Client: My target is a Nocardia peptidase inhibitor family I36 protein: MFLVGAPEAAAAPSCPNGSVCMWTGANYTGRMLEWIPVVDSTSCVLTYPKGGAARSVVNRSGQSLTFWESSNCNGRHTNGATSFSDLGFDAYSVHWCRQC

My starting minibinder is: LNPRDLALLIALSIAQQILMSAESLEEGKKRIREAFPDEKLVKLFEEWADELDSPESFIKDLNEGIRSVLSGSEGFLSSERVKERFNALKEHFQ

Co-folded model of the target and the binder:
Amino acid sequence: MFLVGAPEAAAAPSCPNGSVCMWTGANYTGRMLEWIPVVDSTSCVLTYPKGGAARSVVNRSGQSLTFWESSNCNGRHTNGATSFSDLGFDAYSVHWCRQC
Amino acid sequence: LNPRDLALLIALSIAQQILMSAESLEEGKKRIREAFPDEKLVKLFEEWADELDSPESFIKDLNEGIRSVLSGSEGFLSSERVKERFNALKEHFQ
């Protein structure tokens, strides 16, 4: 698959319907891990060992997720948008959004 | 989804979530054993894991299984290895 190095967010790579796709680099670059979050849970979910923290995300799961800087769902976090060409931080954990 | 397919889907999803936070396949297997009281199910996951090198590779196989259940199609099962493991799990929930 092609790594997308373009600076604009409008050309996010395909992510299968139902999935969350997470990249280690900004702008959908680096290693990618696909996660299908079927079981709705209040537990904090870690993004490693999948080749490091997530830096860009496409969330097509239909579930609202918050990505967190720390490994325990603390620190900087995302708002409710479904696509991030650059989170602005490395996200080591993810949680179902409590305010969405 | 019928109840059997739903149970299979939930088991696959729980296993995948465990592996997302595991530092090794050995840690992943241990936590799967702790999460499921069903010894036969645990053995099926452990045997699948024993074919693999990393939690990431197991997550990828589990994605194929989850997609297969959701779509009703075996088209997402990329190899005979994954087909055999997925079908063994599916049979368990018959």
């Amino acid at each position: 698959m092609f790594l997308v190095g373009a600076p604009e967010a409008a050309a996010a790579p395909s992510c299968p319907n139902g999935s969350v796709c997470m990249w280690t680099g900004a702008n959908y670059t680096g290693r990618m891990l696909e996660w299908i979050p079927v079981v709705d849970s209040t537990s904090c979910v870690l993004t490693y060992p999948k080749g490091g923290a997530a830096r860009s995300v496409v969330n097509r799961s239909g579930q609202s997720l918050t990505f967190w800087e720390s490994s325990n769902c603390n620190g900087r976090h995302t708002n409710g948008a479904t696509s991030f060409s650059d989170l602005g931080f490395d996200a080591y954990s993810v949680h179902w959004c409590r305010q969405c | 989804l019928n109840p059997r397919d739903l149970a299979l889907l939930i088991a696959l999803s729980i296993a995948q979530q465990i592996l997302m936070s595991a530092e090794s396949l050995e840690e992943g297997k241990k936590r799967i054993r702790e999460a499921f009281p069903d010894e036969k199910l645990v053995k099926l996951f452990e045997e699948w894991a024993d074919e693999l090198d990393s939690p990431e590779s197991f997550i990828k196989d589990l994605n194929e299984g989850i997609r297969s259940v959701l779509s009703g199609s075996e088209g997402f099962l990329s190899s005979e290895r994954v087909k055999e493991r997925f079908n063994a799990l599916k049979e368990h929930f018959q």

How does it sit?

Consultant: Every structure and outcome here is computed, with nothing measured. From the binder's first helix, Leu9, Gln16, Met20 and Ser21 meet target Trp35, Ile36, Val38, Val45 and Leu46. Its fourth helix covers target Leu33, Ile36 and Pro49 and forms salt bridges with target Arg31 and Glu34.

Client: Binder Ala22 grazes target Pro49, binder Glu23 has no lasting contact, and binder Ile66 rests on target Ile36. Does A22T+E23I+I66A make a better or worse binder?

Consultant: A worse one, by prediction. Binder Thr22 and Ile23 brush target Lys50. The alanine still meets target Ile36, perhaps burying it less well, and binder Asn63 stops packing there.

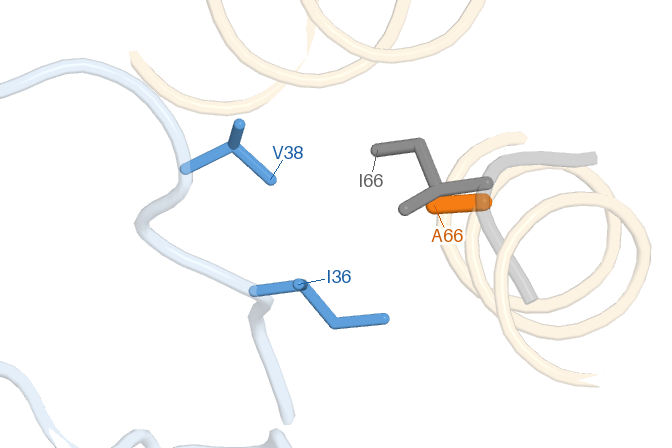
I66A, with the old side chain gray, the new orange, and target Ile36 and Val38 blue. Only one of the repeated predictions is pictured each time, with dashes for its possible hydrogen bonds; the description keeps to bonds found in a majority of the models.

Client: Binder Gln16 hydrogen-bonds to target Ile36's backbone, binder Gln17 skims target Trp35, and binder Arg67 pairs with target Glu34. What would you expect from Q16V+Q17Y+R67W?

Consultant: Expect much weaker binding, with no reliable pose. Valine lacks glutamine's amide and tryptophan lacks arginine's charge; either loss could matter.

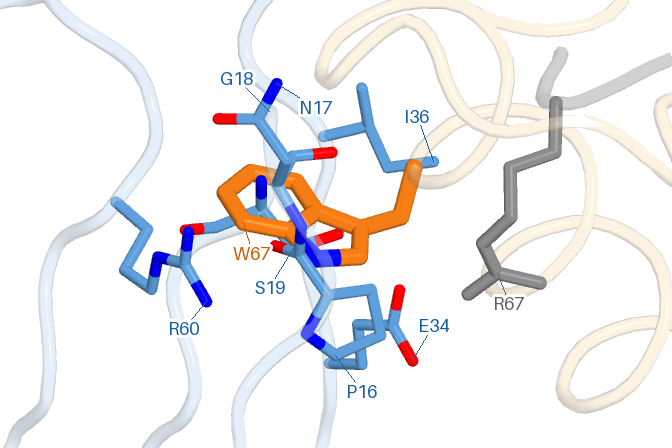
R67W overlaid on the parent pose, near target Glu34 and Ile36.

Client: Binder Glu23, Lys40 and Glu74 make no lasting target contact. Does E23D+K40E+E74L help it stick?

Consultant: No, predicted binding stays roughly level, so the parent sequence stands. Only binder Asp23 reaches the target, brushing its Lys50.

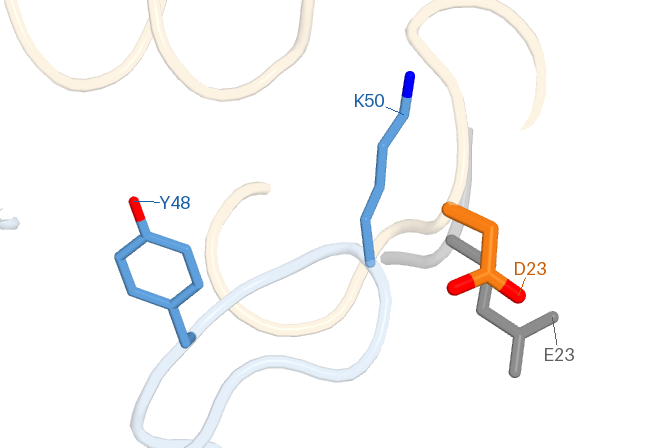
E23D beside target Tyr48 and Lys50.

Client: Up, down or flat for M20N+P55V+R67M? Besides the arginine, it replaces binder Met20, lying against target Trp35 and Val45, and binder Pro55, against target Pro49.

Consultant: Sharply down in the prediction, with no dependable placement. Losing nonpolar packing and a salt bridge together may be responsible.

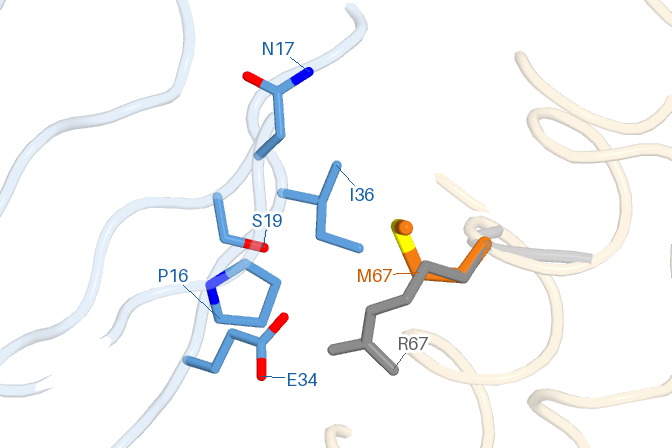
R67M overlaid on the parent pose, near target Ser19 and Glu34.

Client: Tighter or looser after M20A+N63K+R67I? Alongside binder Met20 and Arg67, it changes Asn63, which hydrogen-bonds to target Glu34's backbone.

Consultant: Much looser, as modelled, and no clear pose emerges. Packing, hydrogen bonding and charge pairing all change, so the blame cannot be divided.

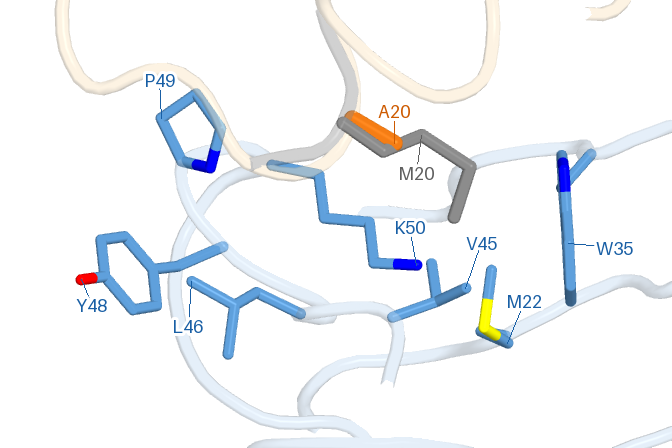
M20A overlaid on the parent pose, near target Trp35 and Val45.

Client: Binder Ile10 grazes target Val39, binder Ser21 rests on target Leu46, and binder Lys30 has no steady partner. Is I10V+S21N+K30R predicted to be an improvement?

Consultant: Yes, a large one, and it becomes the parent sequence. Binder Asn21 hydrogen-bonds to target Leu46's backbone, although binder Ile59 stops packing against target Leu33. An amide reaches farther than serine's hydroxyl, a plausible explanation, though this round doesn't isolate it.

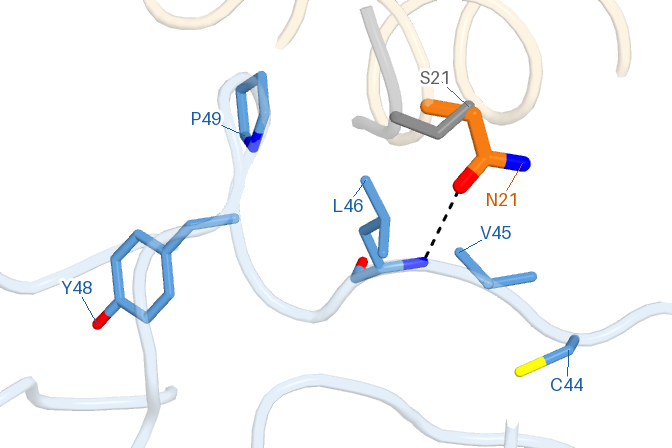
S21N beside target Cys44, Val45 and Leu46.

Client: Better or worse with N21S+E39K+E74L? It replaces that backbone-bonding asparagine, plus binder Glu39 and Glu74, both outside the interface.

Consultant: Far worse, by prediction. Binder Ser21 merely rests on target Leu46, and binder Gln16 loses its backbone bond. The other substitutions still make no steady contact, which strengthens the case for Asn21.

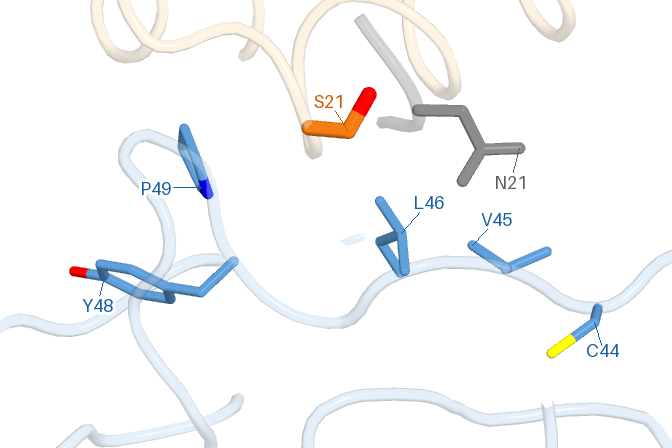
N21S beside target Val45 and Leu46.

Client: Binder Ser13 and Gln17 skim target Val39, while binder Glu56 pairs with target Arg31. What should I expect from S13E+Q17M+E56L?

Consultant: Expect much weaker binding. Binder Glu13 gains packing on target Pro37 through Val39, and binder Met17 on target Ser41 and Trp96. However, the salt bridge and binder Gln16's backbone bond disappear, and those polar losses probably outweigh the added contact.

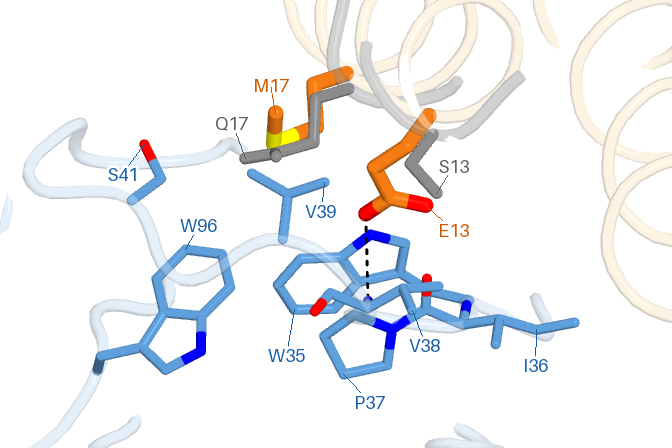
Q17M and S13E near target Val38, Val39, Ser41 and Trp96.

Client: Does Q17F+M20V+N21W help it stick? These binder positions respectively brush target Trp96, cover target Trp35 and bond to target Leu46's backbone.

Consultant: No, predicted binding falls steeply, leaving no trustworthy pose. The aromatic rings may crowd the interface, while valine lacks methionine's reach.

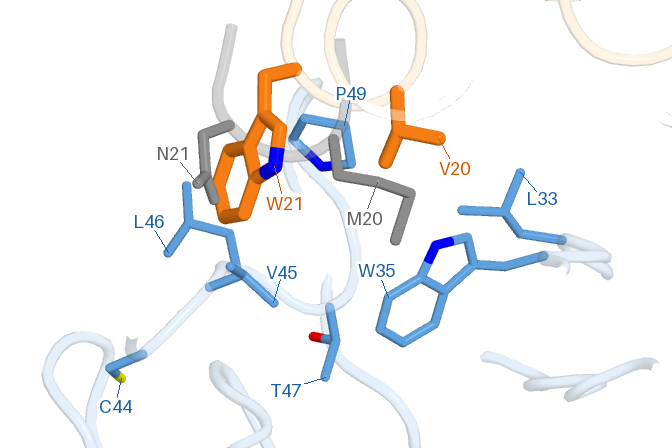
M20V and N21W near target Trp35, Val45 and Leu46.

Client: Binder Asn21 bonds to target Leu46, binder Arg67 to target Ser19 and Glu34, and binder Leu70 grazes target Val38. Up, down or flat for N21E+R67V+L70E?

Consultant: Far down, as computed, with the placement uncertain. Valine cannot replace arginine's polar bonds, and glutamate cannot donate hydrogen bonds as asparagine does; both could contribute.

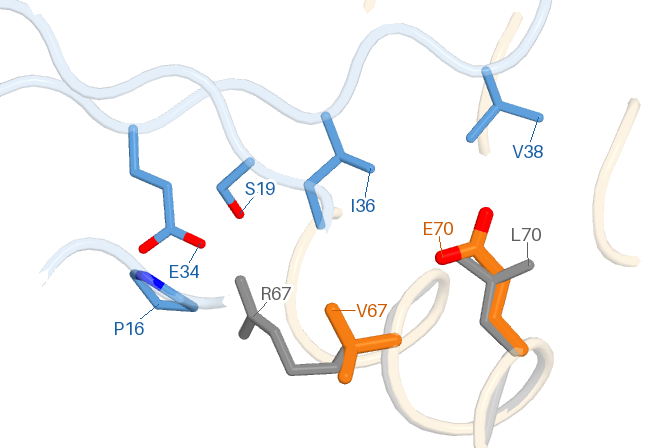
R67V and L70E overlaid on the parent pose, near target Glu34 and Val38.

Client: Binder Ser13 lightly touches target Val38 and Val39; binder Arg30 and Glu39 lack steady contacts. Tighter or looser after S13G+R30K+E39K?

Consultant: Neither, in the prediction, so the parent sequence stays. Glycine keeps those light touches, and binder Met20's neighbour across the interface, target Trp35, is not involved in any change; binder Ile66 gains packing on target Val38. Undoing K30R without apparent cost suggests it contributes little.

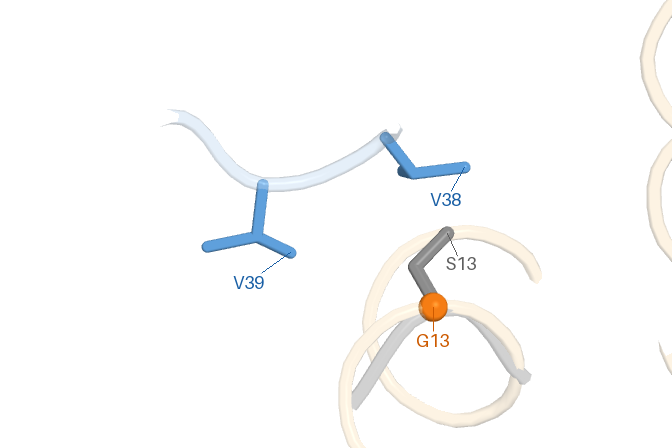
S13G beside target Val38 and Val39.

Client: Binder Gln17 only skims target Val39 and its surroundings, binder Ile66 rests on target Ile36, and binder Gly75 has no lasting contact. Is Q17N+I66M+G75S an improvement?

Consultant: Yes, a predicted improvement, and the new parent sequence. Binder Asn17 hydrogen-bonds to target Trp35 and Val39's backbone. Binder Ser13 also bonds to that backbone, while binder Val10 and Ile14 pack against the same valine. The shorter amide may let the helix settle closer, though binder Met66, still on target Ile36, could contribute.

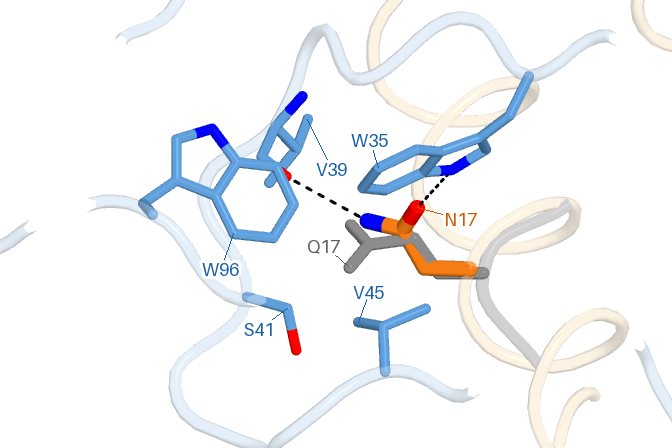
Q17N near target Trp35 and Val39.

Client: Binder Asn21 now bonds to target Cys44 and Leu46, binder Glu23 brushes target Lys50, and binder Arg67 engages target Asn17, Ser19 and Glu34. Better or worse with N21K+E23D+R67L?

Consultant: Much worse, by prediction, without a credible pose. E23D is tolerated in an earlier round, so suspicion falls on replacing the asparagine and arginine.

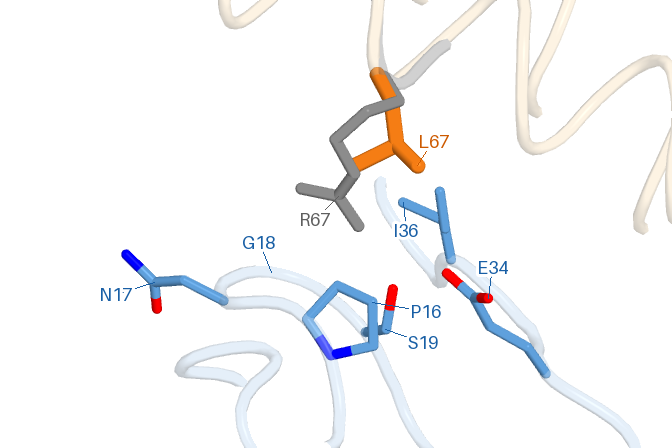
R67L overlaid on the parent pose, near target Asn17, Ser19 and Glu34.

Client: Binder Leu19 and Ala22 graze target Pro49, and binder Glu56 pairs with target Arg31. What would you expect from L19K+A22Q+E56K?

Consultant: Expect far weaker binding. No reliable pose shows why, but lysine facing target Arg31 would plausibly turn attraction into repulsion.

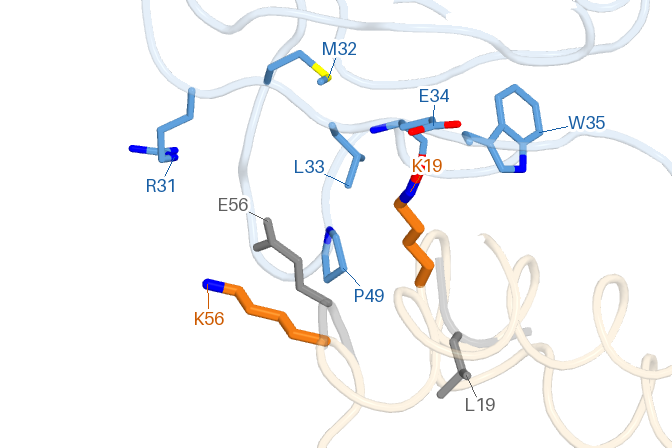
E56K and L19K near target Arg31, Leu33 and Pro49.

Client: Binder Met20 covers target Leu33, Trp35 and Val45; binder Pro55 and Ile59 meet target Pro49. Does M20S+P55M+I59V help it stick?

Consultant: No, modelled binding is far poorer and the pose unresolved. The smaller serine and valine may leave this hydrophobic surface poorly covered.

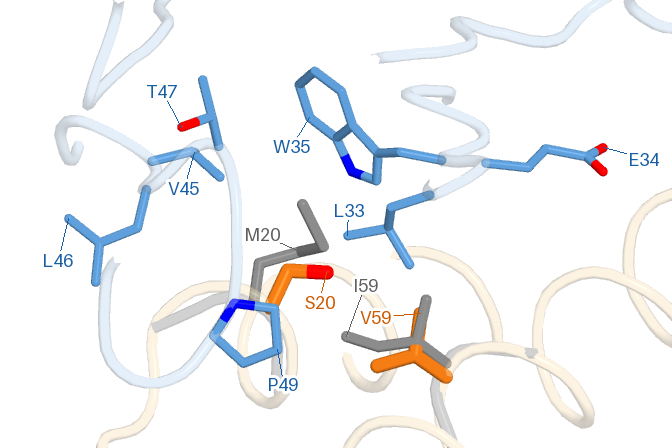
M20S and I59V overlaid on the parent pose, near target Leu33, Trp35 and Pro49.

Client: Up, down or flat for L19I+M66N+R67L? These binder positions respectively brush target Pro49, cover target Ile36 and pair with target Glu34.

Consultant: Steeply down in the prediction, with no convincing placement. Every round replacing binder Arg67 fares this way, suggesting its polar bonds matter, although it never changes alone.

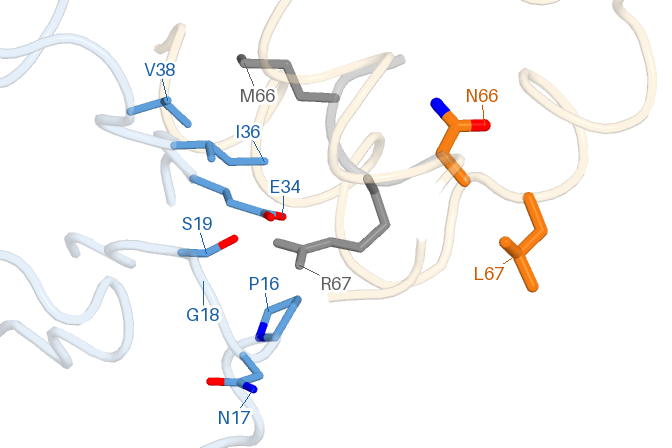
R67L and M66N overlaid on the parent pose, near target Glu34 and Ile36.

Client: Tighter or looser after M20I+E56I+I59M? The original binder residues respectively cover target Trp35 and Val45, pair with target Arg31 and meet target Pro49.

Consultant: Much looser, as computed. Binder Ile20 lies against target Leu33 and Thr47, no longer Trp35 or Val45. The salt bridge goes, and binder Asn17 and Asn21 lose their bonds to target Val39 and Cys44. Branched isoleucine may fit less well than flexible methionine, but the lost charge could matter equally.

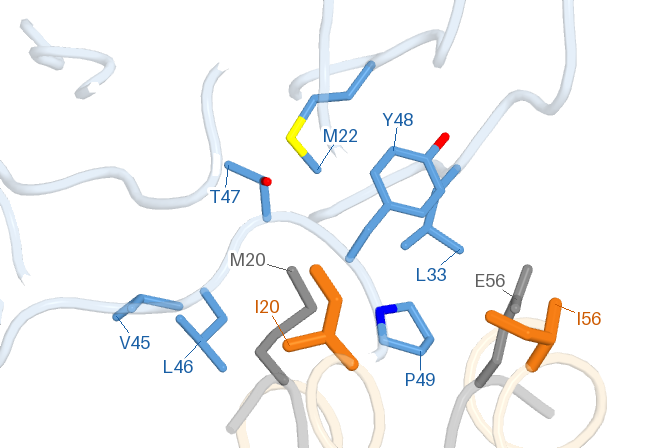
M20I and E56I near target Leu33, Thr47 and Pro49.

Client: Which design comes out best?

Consultant: The one carrying I10V+S21N+K30R and Q17N+I66M+G75S, predicted to bind far better than the start: LNPRDLALLVALSIAQNILMNAESLEEGKRRIREAFPDEKLVKLFEEWADELDSPESFIKDLNEGMRSVLSGSESFLSSERVKERFNALKEHFQ

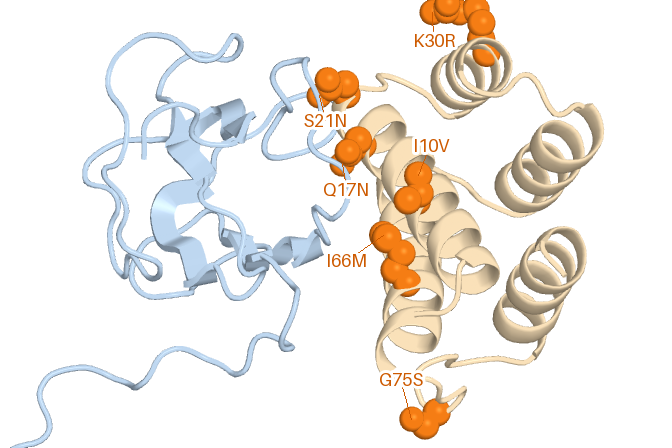
The final complex, target pale blue and binder pale orange, with side chains differing from the start as orange spheres.

Client: What does this target want from a binder?

Consultant: The predictions favor polar side chains on the binder's first helix that bond to exposed target backbone: Gln16, Asn17 and Asn21, supported by Ser13. They favor nonpolar cover, with binder Met20 over target Trp35 and Val45, binder Leu9, Val10 and Ile14 around target Val38 and Val39, binder Pro55 and Ile59 on target Pro49, and binder Met66 on target Ile36. On the fourth helix, they favor acidic Glu56 opposite target Arg31, and the binder's basic Arg67 and amide Asn63 at target Glu34.

Substitutions come in groups here, so individual roles remain inferences. Still, the predictions argue against removing either salt bridge, shortening binder Met20, or trading backbone hydrogen bonds for extra bulk.